# Editing an antibody against a cation transport ATPase

The target is a cation transport ATPase from Halobacteroides halobius, possibly just one domain of it. The site spans two helices, neighbouring loops and a strand, and is rich in charged side chains.

Target sequence: MINSCLGGVKLETANFKVKGITSPQAKSSIESALNKLEGVSQAKFNLKQERQGQVNVKFDKQKTKLKDLKTEVRATGYEVS

Starting antibody Fv: VH: EVKLVESGGGLVAPGGSLKLSCAASGFTVSNQDLSWVRQTPEKRLEWVAYIGGNGDETYYPDTVKGRFTISRDNAKNTLYLQMSSLKSEDTAIYYCIRINLNSSYWGQGTTLTVSS VL: DVLMTQTPLSLPVSLGDQASISCRSSQTIDLDDDDSDFEWYLQKPGQSPKLLIYRVSNRYSGVPDRFSGSGSGTDFTLKISRVEAEDLGVYYCFQSSKDTATFGGGTKLEIK

Predicted structure:
């Protein structure tokens, strides 16, 4: 949880789990899908044991919302809780 | 190139049933938040059904709850609205909508007329 | 149930005028809630509604900078700094939450 004001933009950080990882391209697919979105400044995916991973995303709540970020990850073919 | 094309509207007697279809292209309907919105002859816009991207949760306003059912067929990339026990106040243009990612995609609409 | 009340219902203007449309909700709309949103739409005759403003104040792609949205809580405003002929039509505010969504009753922007 970090309130960062670099460049005059207030960013929020969210973390959420991703399940159903069956593709070696999951990291690139998820990060690419999120980083193209307006209001997302950084999205990183880290694979964990048990074919699960964690997304860490910094974003501007005035531009987008966490529900939409999760929907975008689901659209790449994975489960998000 | 997101496109939504509604079909299946027509003239139905009160108490009748009708199923609307919405063919999607440019995105896959699976795991998307999708809605049906109608516009009455008086130009009011009313949300009538929602299906969510997380586990296909559905929501309806009280005016149609129990009478309307939203569903999707991922293999056909198509959203549906099954309507039953139709009333004259259900007369409207029905739009299929994707509202997410700071965008809003509406189809052209399909018209339902409920009249004796 | 969230009621969305737009005023005025009809707004006659001359081209070049500033226009201001108000939308009030019966419940607080808080963008910090993951499921909450507020938008403005324009519907021109014979067309489906089109998004103008998302998340209260952001212009959708291709929307001219003469459109601005503002507000918080229960009070929201759409302003058009200089009305052009292409701006005429019916404007709707819209709120969404987890399990409900509501349009305002509409404001018709028309020539005097």
């Amino acid at each position: 949880m970090i309130n960062s004001c670099l460049g005059g933009v207030k960013l929020e950080t969210a973390n959420f789990k991703v399940k159903g990882i069956t593709s070696p391209q999951a990291k690139s697919s998820i990060e690419s899908a999120l980083n193209k979105l307006e209001g997302v400044s950084q999205a990183k995916f880290n694979l964990k044991q048990e074919r699960q991973g964690q997304v860490n995303v910094k974003f501007d709540k005035q531009k987008t919302k966490l529900k939409d970020l999760k929907t975008e990850v689901r659209a790449t073919g994975y489960e998000v809780s | 190139e997101v496109k939504l094309v509604e079909s299946g509207g027509g003239l139905v007697a009160p108490g009748g049933s009708l199923k609307l279809s919405c063919a999607a292209s440019g995105f896959t309907v699976s795991n998307q938040d999708l809605s049906w919105v109608r516009q009455t002859p008086e130009k009011r816009l009313e949300w009538v059904a929602y299906i969510g991207g997380n586990g296909d949760e559905t929501y309806y306003p009280d005016t149609v709850k129990g009478r309307f059912t939203i569903s999707r067929d991922n293999a056909k990339n198509t959203l549906y609205l099954q309507m039953s026990s139709l009333k004259s106040e259900d007369t409207a243009i029905y739009y299929c909508i994707r509202i997410n990612l700071n965008s809003s995609y509406w189809g052209q609409g399909t018209t339902l007329t409920v009249s004796s | 149930d969230v009621l969305m009340t737009q005023t005025p219902l009809s707004l006659p203007v001359s081209l070049g005028d500033q226009a201001s449309i108000s939308c009030r909700s019966s419940q607080t709309i808080d963008l910090d809630d993951d499921d909450s949103d507020f938008e403005w739409y324009l519907q021109k005759p014979g067309q489906s509604p089109k998004l103008l403003i998302y998340r209260v104040s952001n212009r959708y792609s291709g929307v001219p900078d003469r459109f601005s949205g503002s507000g918080s809580g229960t009070d929201f405003t759409l302003k058009i700094s200089r009305v052009e002929a292409e701006d005429l039509g019916v404007y709707y505010c819209f709120q969404s939450s987890k399990d409900t969504a509501t349009f305002g009753g509409g404001t018709k922007l028309e020539i005097k």

All structures and binding outcomes here come from a prediction model, not from experiments. Antibody residues are marked HC (heavy chain) or LC (light chain) and numbered sequentially along each chain; unmarked residues belong to the target. Each mutant is made from, and compared with, the current lead, the best design so far.

## HC N31L + LC N58V

In CDR-H1, HC Asn31 rests against Arg74, while in CDR-L2, LC Asn58 hydrogen-bonds to Lys63 and the Gln62 backbone. What happens when both become hydrophobic?

The predicted effect is positive, and this mutant becomes the current lead. HC Leu31 lies across Arg74, Gly77, Tyr78 and Glu79, its backbone hydrogen-bonding to Arg74. LC Val58 meets Glu38 and Lys63. HC Gln32 and HC Asp33 also engage Arg74, though some contacts elsewhere lapse. Covering more surface may help, but neither edit can take the credit alone.

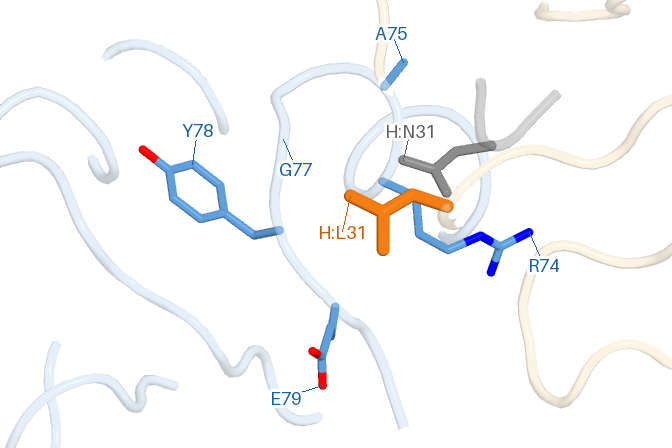
HC N31L beside Arg74, Gly77, Tyr78 and Glu79, with the old side chain gray, the new one orange and the target blue. Each close-up shows one of several predicted models, with close polar atoms joined by dashes; the description keeps to bonds found in a majority of the models.

## HC N100I + LC L31T

HC Asn100 in CDR-H3 hydrogen-bonds to Glu72, and LC Leu31 in CDR-L1 grazes Lys61 and Gln62. How does trading their polar and nonpolar characters fare?

The predicted effect is strongly negative, and no reliable binding arrangement emerges. Isoleucine cannot donate a side-chain hydrogen bond to Glu72, which may contribute.

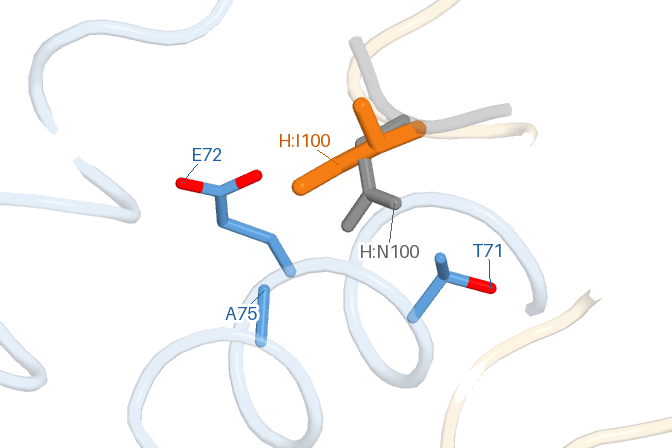
HC N100I near Thr71, Glu72 and Ala75.

## LC V58I

LC Val58 sits against Glu38 and Lys63. What does one more carbon do?

It has a large negative predicted effect. Isoleucine keeps both neighbours, but LC Asp32 loses its bonds to Lys61 and Gln62, and HC Leu101 leaves Glu72. Extra bulk may nudge the antibody out of position.

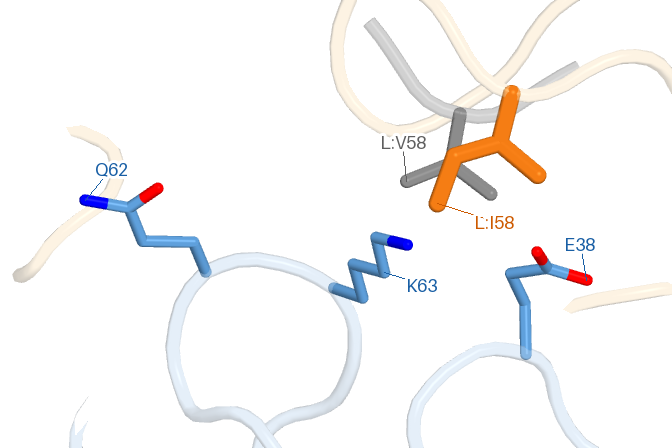
LC V58I near Glu38, Gln62 and Lys63.

## HC N54F

HC Asn54 in CDR-H2 only brushes Arg74 and Val80. How does an aromatic ring fare here?

The predicted effect is sharply negative, with no dependable placement on the target. The old contacts are too faint to explain this.

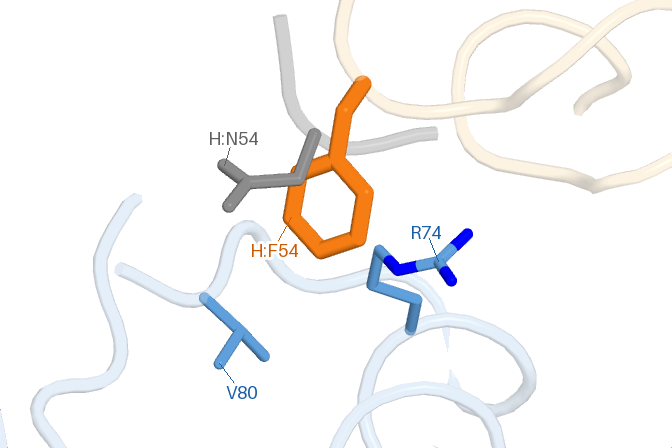
HC N54F near Arg74 and Val80.

## LC Y54H

The framework residue LC Tyr54 lightly touches Glu38 and Lys63. What follows from a smaller ring?

The predicted effect is negative. Histidine only skims Lys63, while HC Asn100 loses Glu72 and HC Gln32 loses Ala75. Tyrosine may help position neighbouring loops.

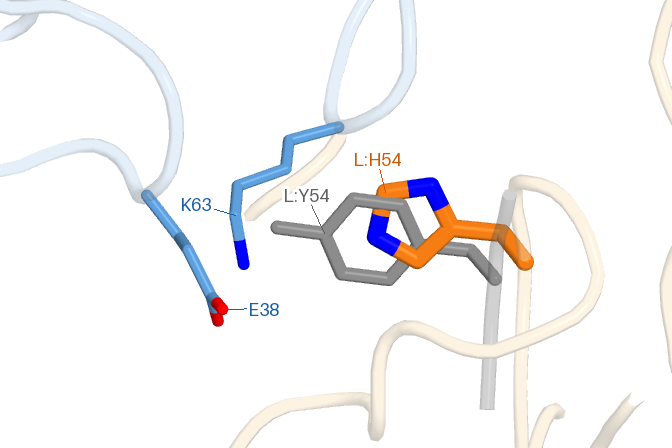
LC Y54H near Glu38 and Lys63.

## HC S30R

HC Ser30 in CDR-H1 has no lasting target contact. What does a long, basic side chain change?

Here the predicted effect is positive, and the edit carries forward. Arginine forms a salt bridge with Glu79 and hydrogen-bonds to the Gly77 backbone. Its reach and complementary charge probably outweigh some lost CDR-H3 packing against Glu72.

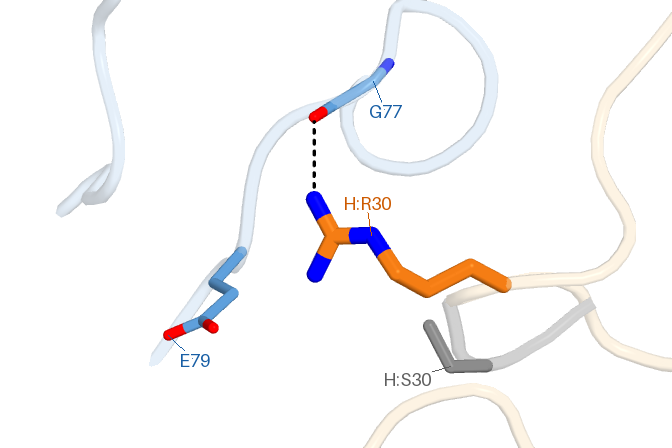
HC S30R near Gly77 and Glu79.

## HC L101N + LC D34M

HC Leu101 in CDR-H3 touches Asp68 and bonds to Glu72 through its backbone. LC Asp34 in CDR-L1 hydrogen-bonds to the backbone of Leu66 and Lys67. What do asparagine and methionine make of these positions?

The predicted effect is strongly negative, leaving the docking uncertain. Aspartate suits the exposed backbone amides at the start of a helix, and methionine is a poor substitute, though either edit could be responsible.

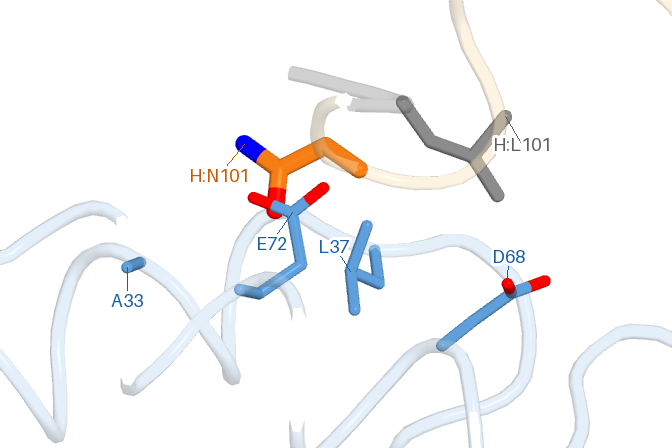
HC L101N, overlaid on the current lead's pose, near Leu37, Asp68 and Glu72.

## HC D33N + LC R55D

HC Asp33 in CDR-H1 hydrogen-bonds to Thr71 and forms a salt bridge with Arg74. LC Arg55 in CDR-L2 bonds to the Lys61 backbone and lies along Lys63, Thr64 and the like-charged Lys65. What if one charge is removed and the other reversed?

A large negative effect is predicted, without a trustworthy complex. Losing the salt bridge and arginine's reach may outweigh any relief of repulsion.

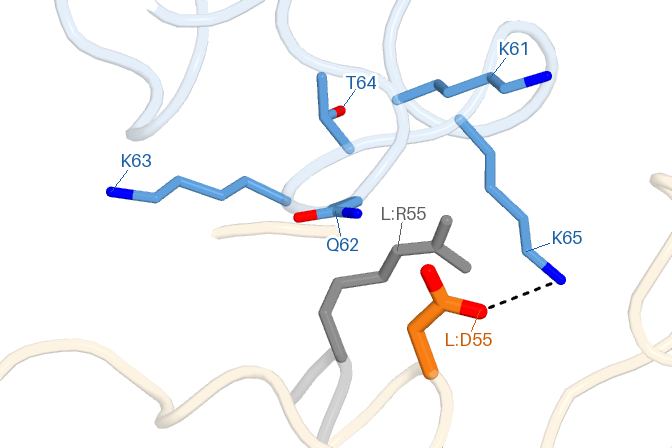
LC R55D beside the loop from Lys61 to Lys65.

## HC I99T + HC S104H

In CDR-H3, HC Ile99 grazes Thr71 and HC Ser104 makes no consistent contact. What comes of editing these two?

The predicted effect is positive, so both join the current lead. Neither new residue steadily touches the target, but HC Asn102 gains packing against Lys36 while LC Asp37 loses some against Lys65. The loop may be reshaped; direct contacts do not explain the gain.

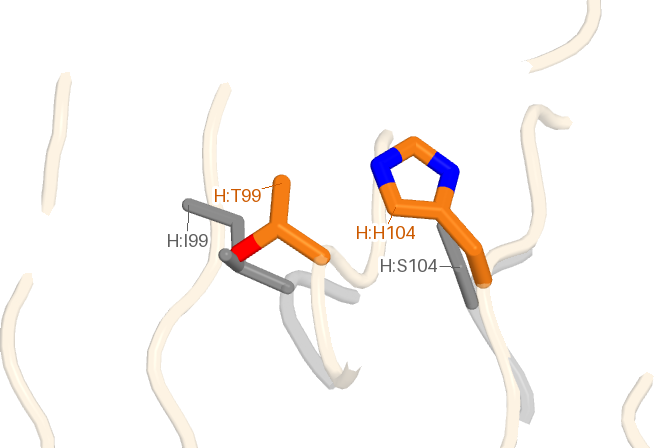
HC I99T + HC S104H, with no target residue near enough to draw.

## HC L31F + HC N100Y

HC Leu31 covers Arg74 and Gly77 through Glu79, while HC Asn100 now only skims Thr71, Glu72 and Ala75. How do two aromatics fare?

Their predicted effect is strongly negative. HC Tyr100 meets Thr71 and Ala75, but HC Phe31 loses Gly77 and the backbone bond to Arg74, and the HC Arg30 salt bridge disappears. The rings may displace CDR-H1.

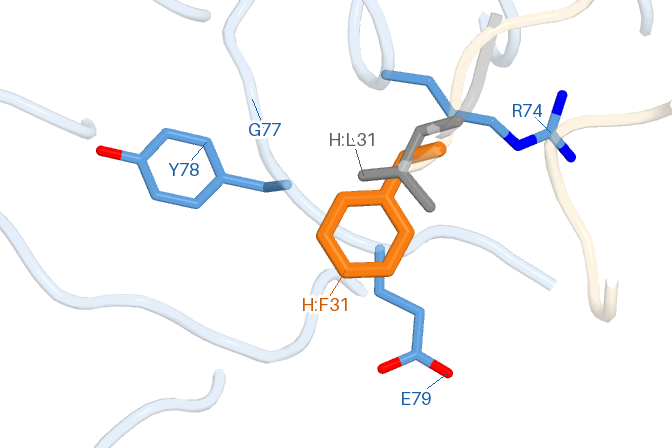
HC L31F near Arg74, Gly77, Tyr78 and Glu79.

## HC L31K + HC D33Q

HC Leu31 and HC Asp33 both hold Arg74, and the aspartate also bonds to Thr71. What do lysine and glutamine do instead?

The predicted effect is negative. HC Gln33 keeps the Thr71 bond but has no salt bridge, and HC Lys31 touches only Glu79. A new bond from the HC Gly53 backbone to Arg74 apparently cannot compensate.

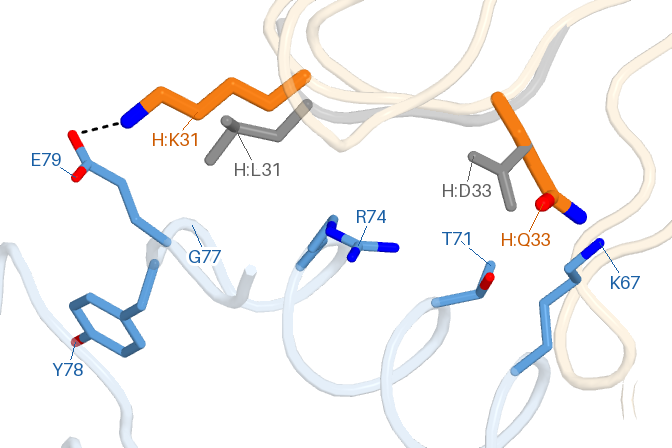
HC L31K + HC D33Q near Thr71, Arg74 and Glu79.

## HC D33S + LC D37W

HC Asp33 pairs with Arg74, and LC Asp37 in CDR-L1 pairs with Lys65, close to the like-charged Asp68. What happens with both acids replaced?

The predicted effect is heavily negative, and no convincing pose is found. Neither replacement can form a salt bridge, a plausible cause alongside tryptophan's bulk.

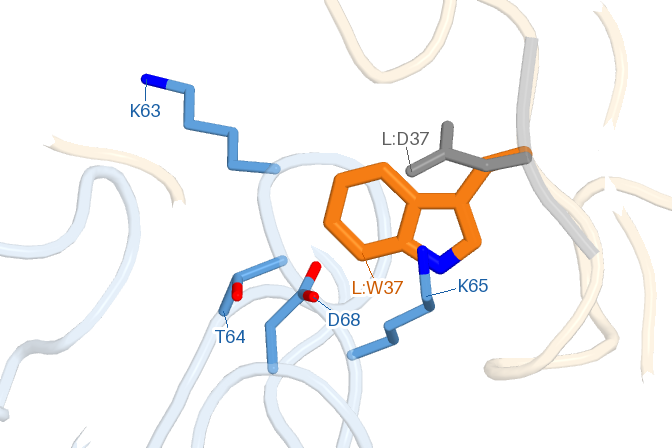
LC D37W, overlaid on the current lead's pose, near Lys65 and Asp68.

## LC D37P

LC Asp37 sits between attraction to Lys65 and repulsion from Asp68. How does proline compare?

Its predicted effect is negative. Proline makes no steady contact, and CDR-L1 gains other contacts with Lys65 but loses bonds to Lys61 and Leu66. Both the missing salt bridge and a constrained backbone may matter.

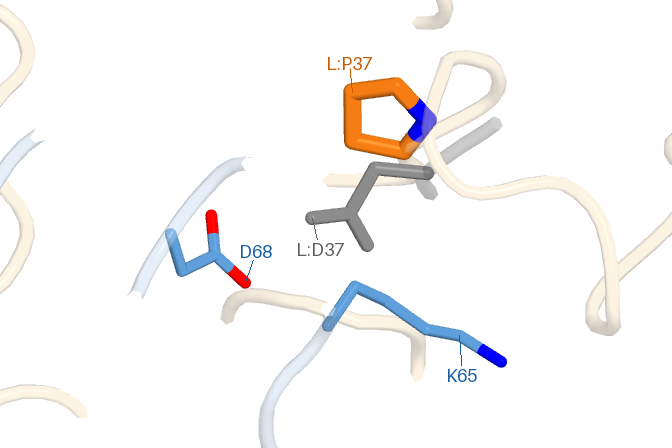
LC D37P near Lys65 and Asp68.

## HC L101T + HC N102L

HC Leu101 rests on Leu37 and Asp68, while HC Asn102 touches Lys36 and hydrogen-bonds to Glu72 and the Ala33 backbone. What if the leucine moves one place along, with threonine behind it?

The predicted effect is about neutral, and the current lead stays. HC Thr101 makes only faint contact, but HC Leu102 lies against Lys36, Leu37 and Glu72, keeping a backbone bond to Glu72. New packing may offset what is lost.

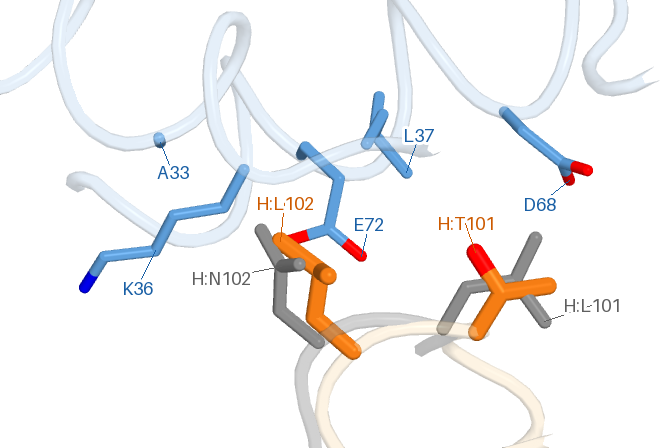
HC L101T + HC N102L near Ala33, Lys36, Leu37, Asp68 and Glu72.

## HC N102S + LC V58R

HC Asn102 links Ala33, Lys36 and Glu72, and LC Val58 touches Glu38 and Lys63. What results from shrinking one and charging the other?

The predicted effect is strongly negative. HC Ser102 retains only its bonds to Glu72, while LC Arg58 loses Glu38 and lies against Lys63. Reduced coverage and charge repulsion are both plausible causes.

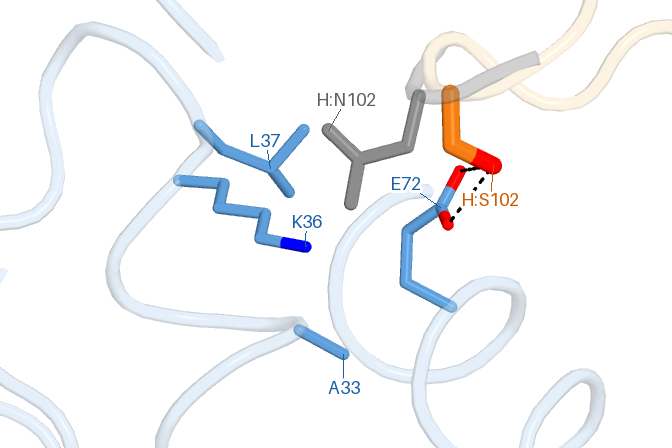
HC N102S near Ala33, Lys36, Leu37 and Glu72.

## LC D34Y + LC Y54M

LC Asp34 bonds to the backbone of Leu66 and Lys67, and LC Tyr54 brushes Glu38 and Lys63. How do tyrosine and methionine fare in their places?

A negative effect is predicted. LC Tyr34 keeps the packing without the hydrogen bonds, LC Met54 has no steady contact, and HC Asn102 loses several contacts. These losses seem to outweigh a new salt bridge between LC Asp32 and Lys61.

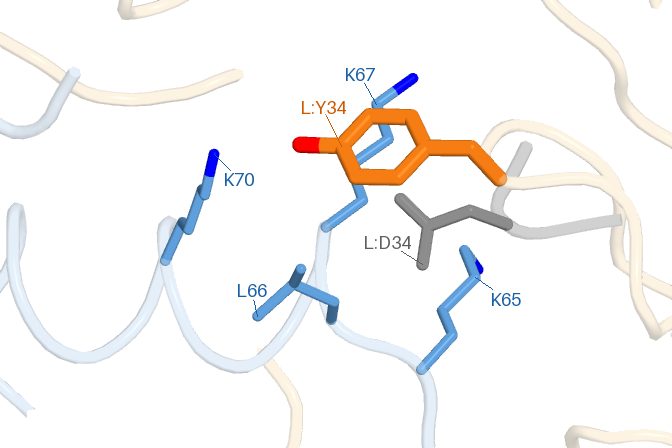
LC D34Y near Lys65, Leu66 and Lys67.

## HC L31E + HC Q32Y

HC Leu31 spans Arg74 and Gly77 through Glu79, while HC Gln32 bonds to the Arg74 backbone and touches Ala75. What do an acid and an aromatic do here?

The predicted effect is strongly negative, and the antibody shifts. HC Glu31 touches only Arg74 and Ala75, perhaps repelled by Glu79, while HC Tyr32 bonds to Glu72. HC Asp33 switches to Lys67, and HC Arg30 loses Glu79.

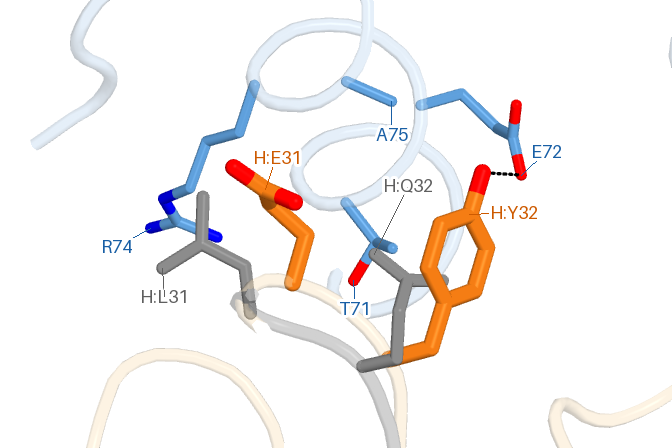
HC L31E + HC Q32Y near Thr71, Glu72, Arg74 and Ala75, with the current lead overlaid on the mutant's pose.

## HC G53Y + LC D37F

HC Gly53 in CDR-H2 grazes Arg74, and LC Asp37 pairs with Lys65. What does a ring at each position bring?

It brings a large negative predicted effect. HC Tyr53 bonds to Arg74, but HC Leu31 loses that residue and HC Asp33 loses Thr71. LC Phe37 only skims Lys67 and Asp68. Tyrosine may crowd CDR-H1 while phenylalanine forfeits the salt bridge.

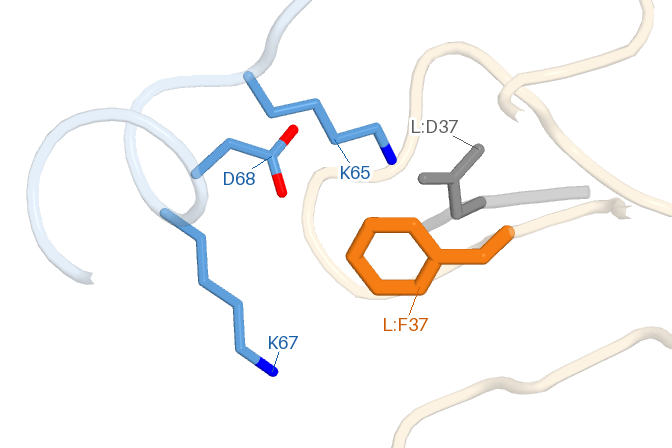
LC D37F near Lys65, Lys67 and Asp68.

## The resulting design

The best design carries HC S30R + HC N31L + HC I99T + HC S104H + LC N58V. Its predicted improvement over the start is large, and its interface is modelled with confidence.

Final sequence: VH: EVKLVESGGGLVAPGGSLKLSCAASGFTVRLQDLSWVRQTPEKRLEWVAYIGGNGDETYYPDTVKGRFTISRDNAKNTLYLQMSSLKSEDTAIYYCIRTNLNSHYWGQGTTLTVSS VL: DVLMTQTPLSLPVSLGDQASISCRSSQTIDLDDDDSDFEWYLQKPGQSPKLLIYRVSVRYSGVPDRFSGSGSGTDFTLKISRVEAEDLGVYYCFQSSKDTATFGGGTKLEIK

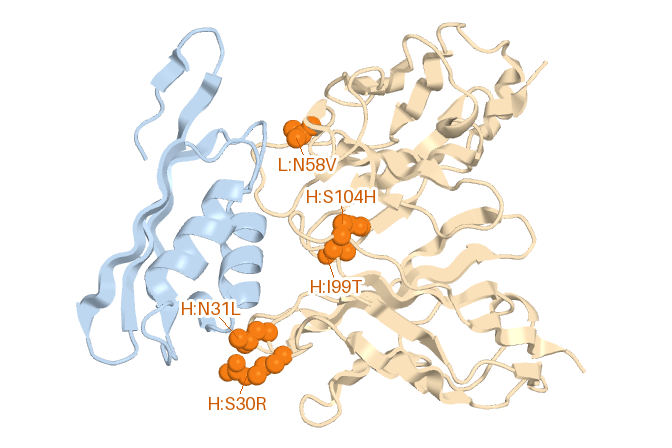
The whole complex, with the target pale blue, the antibody pale orange and the changed side chains as orange spheres.

## What this target wants

In CDR-H1, the predictions favor arginine at HC 30 for Glu79, leucine at HC 31 across Arg74 and Tyr78, glutamine at HC 32, and aspartate at HC 33 for Thr71 and Arg74. In CDR-H3, they favor covering Lys36 and Leu37 while bonding to Glu72, with either leucine and asparagine or threonine and leucine at HC 101 and 102. Threonine at HC 99 and histidine at HC 104 appear to help indirectly, as a pair.

On the light chain, they favor aspartate at LC 34 for the helix backbone and at LC 37 for Lys65, arginine at LC 55 along the lysine-rich loop, tyrosine at LC 54, and compact valine at LC 58.

The predictions disfavor removing those aspartates, enlarging LC 58, or adding large aromatics at the interface. Many of these preferences rest on paired edits, so individual contributions remain uncertain, and actual binding is untested.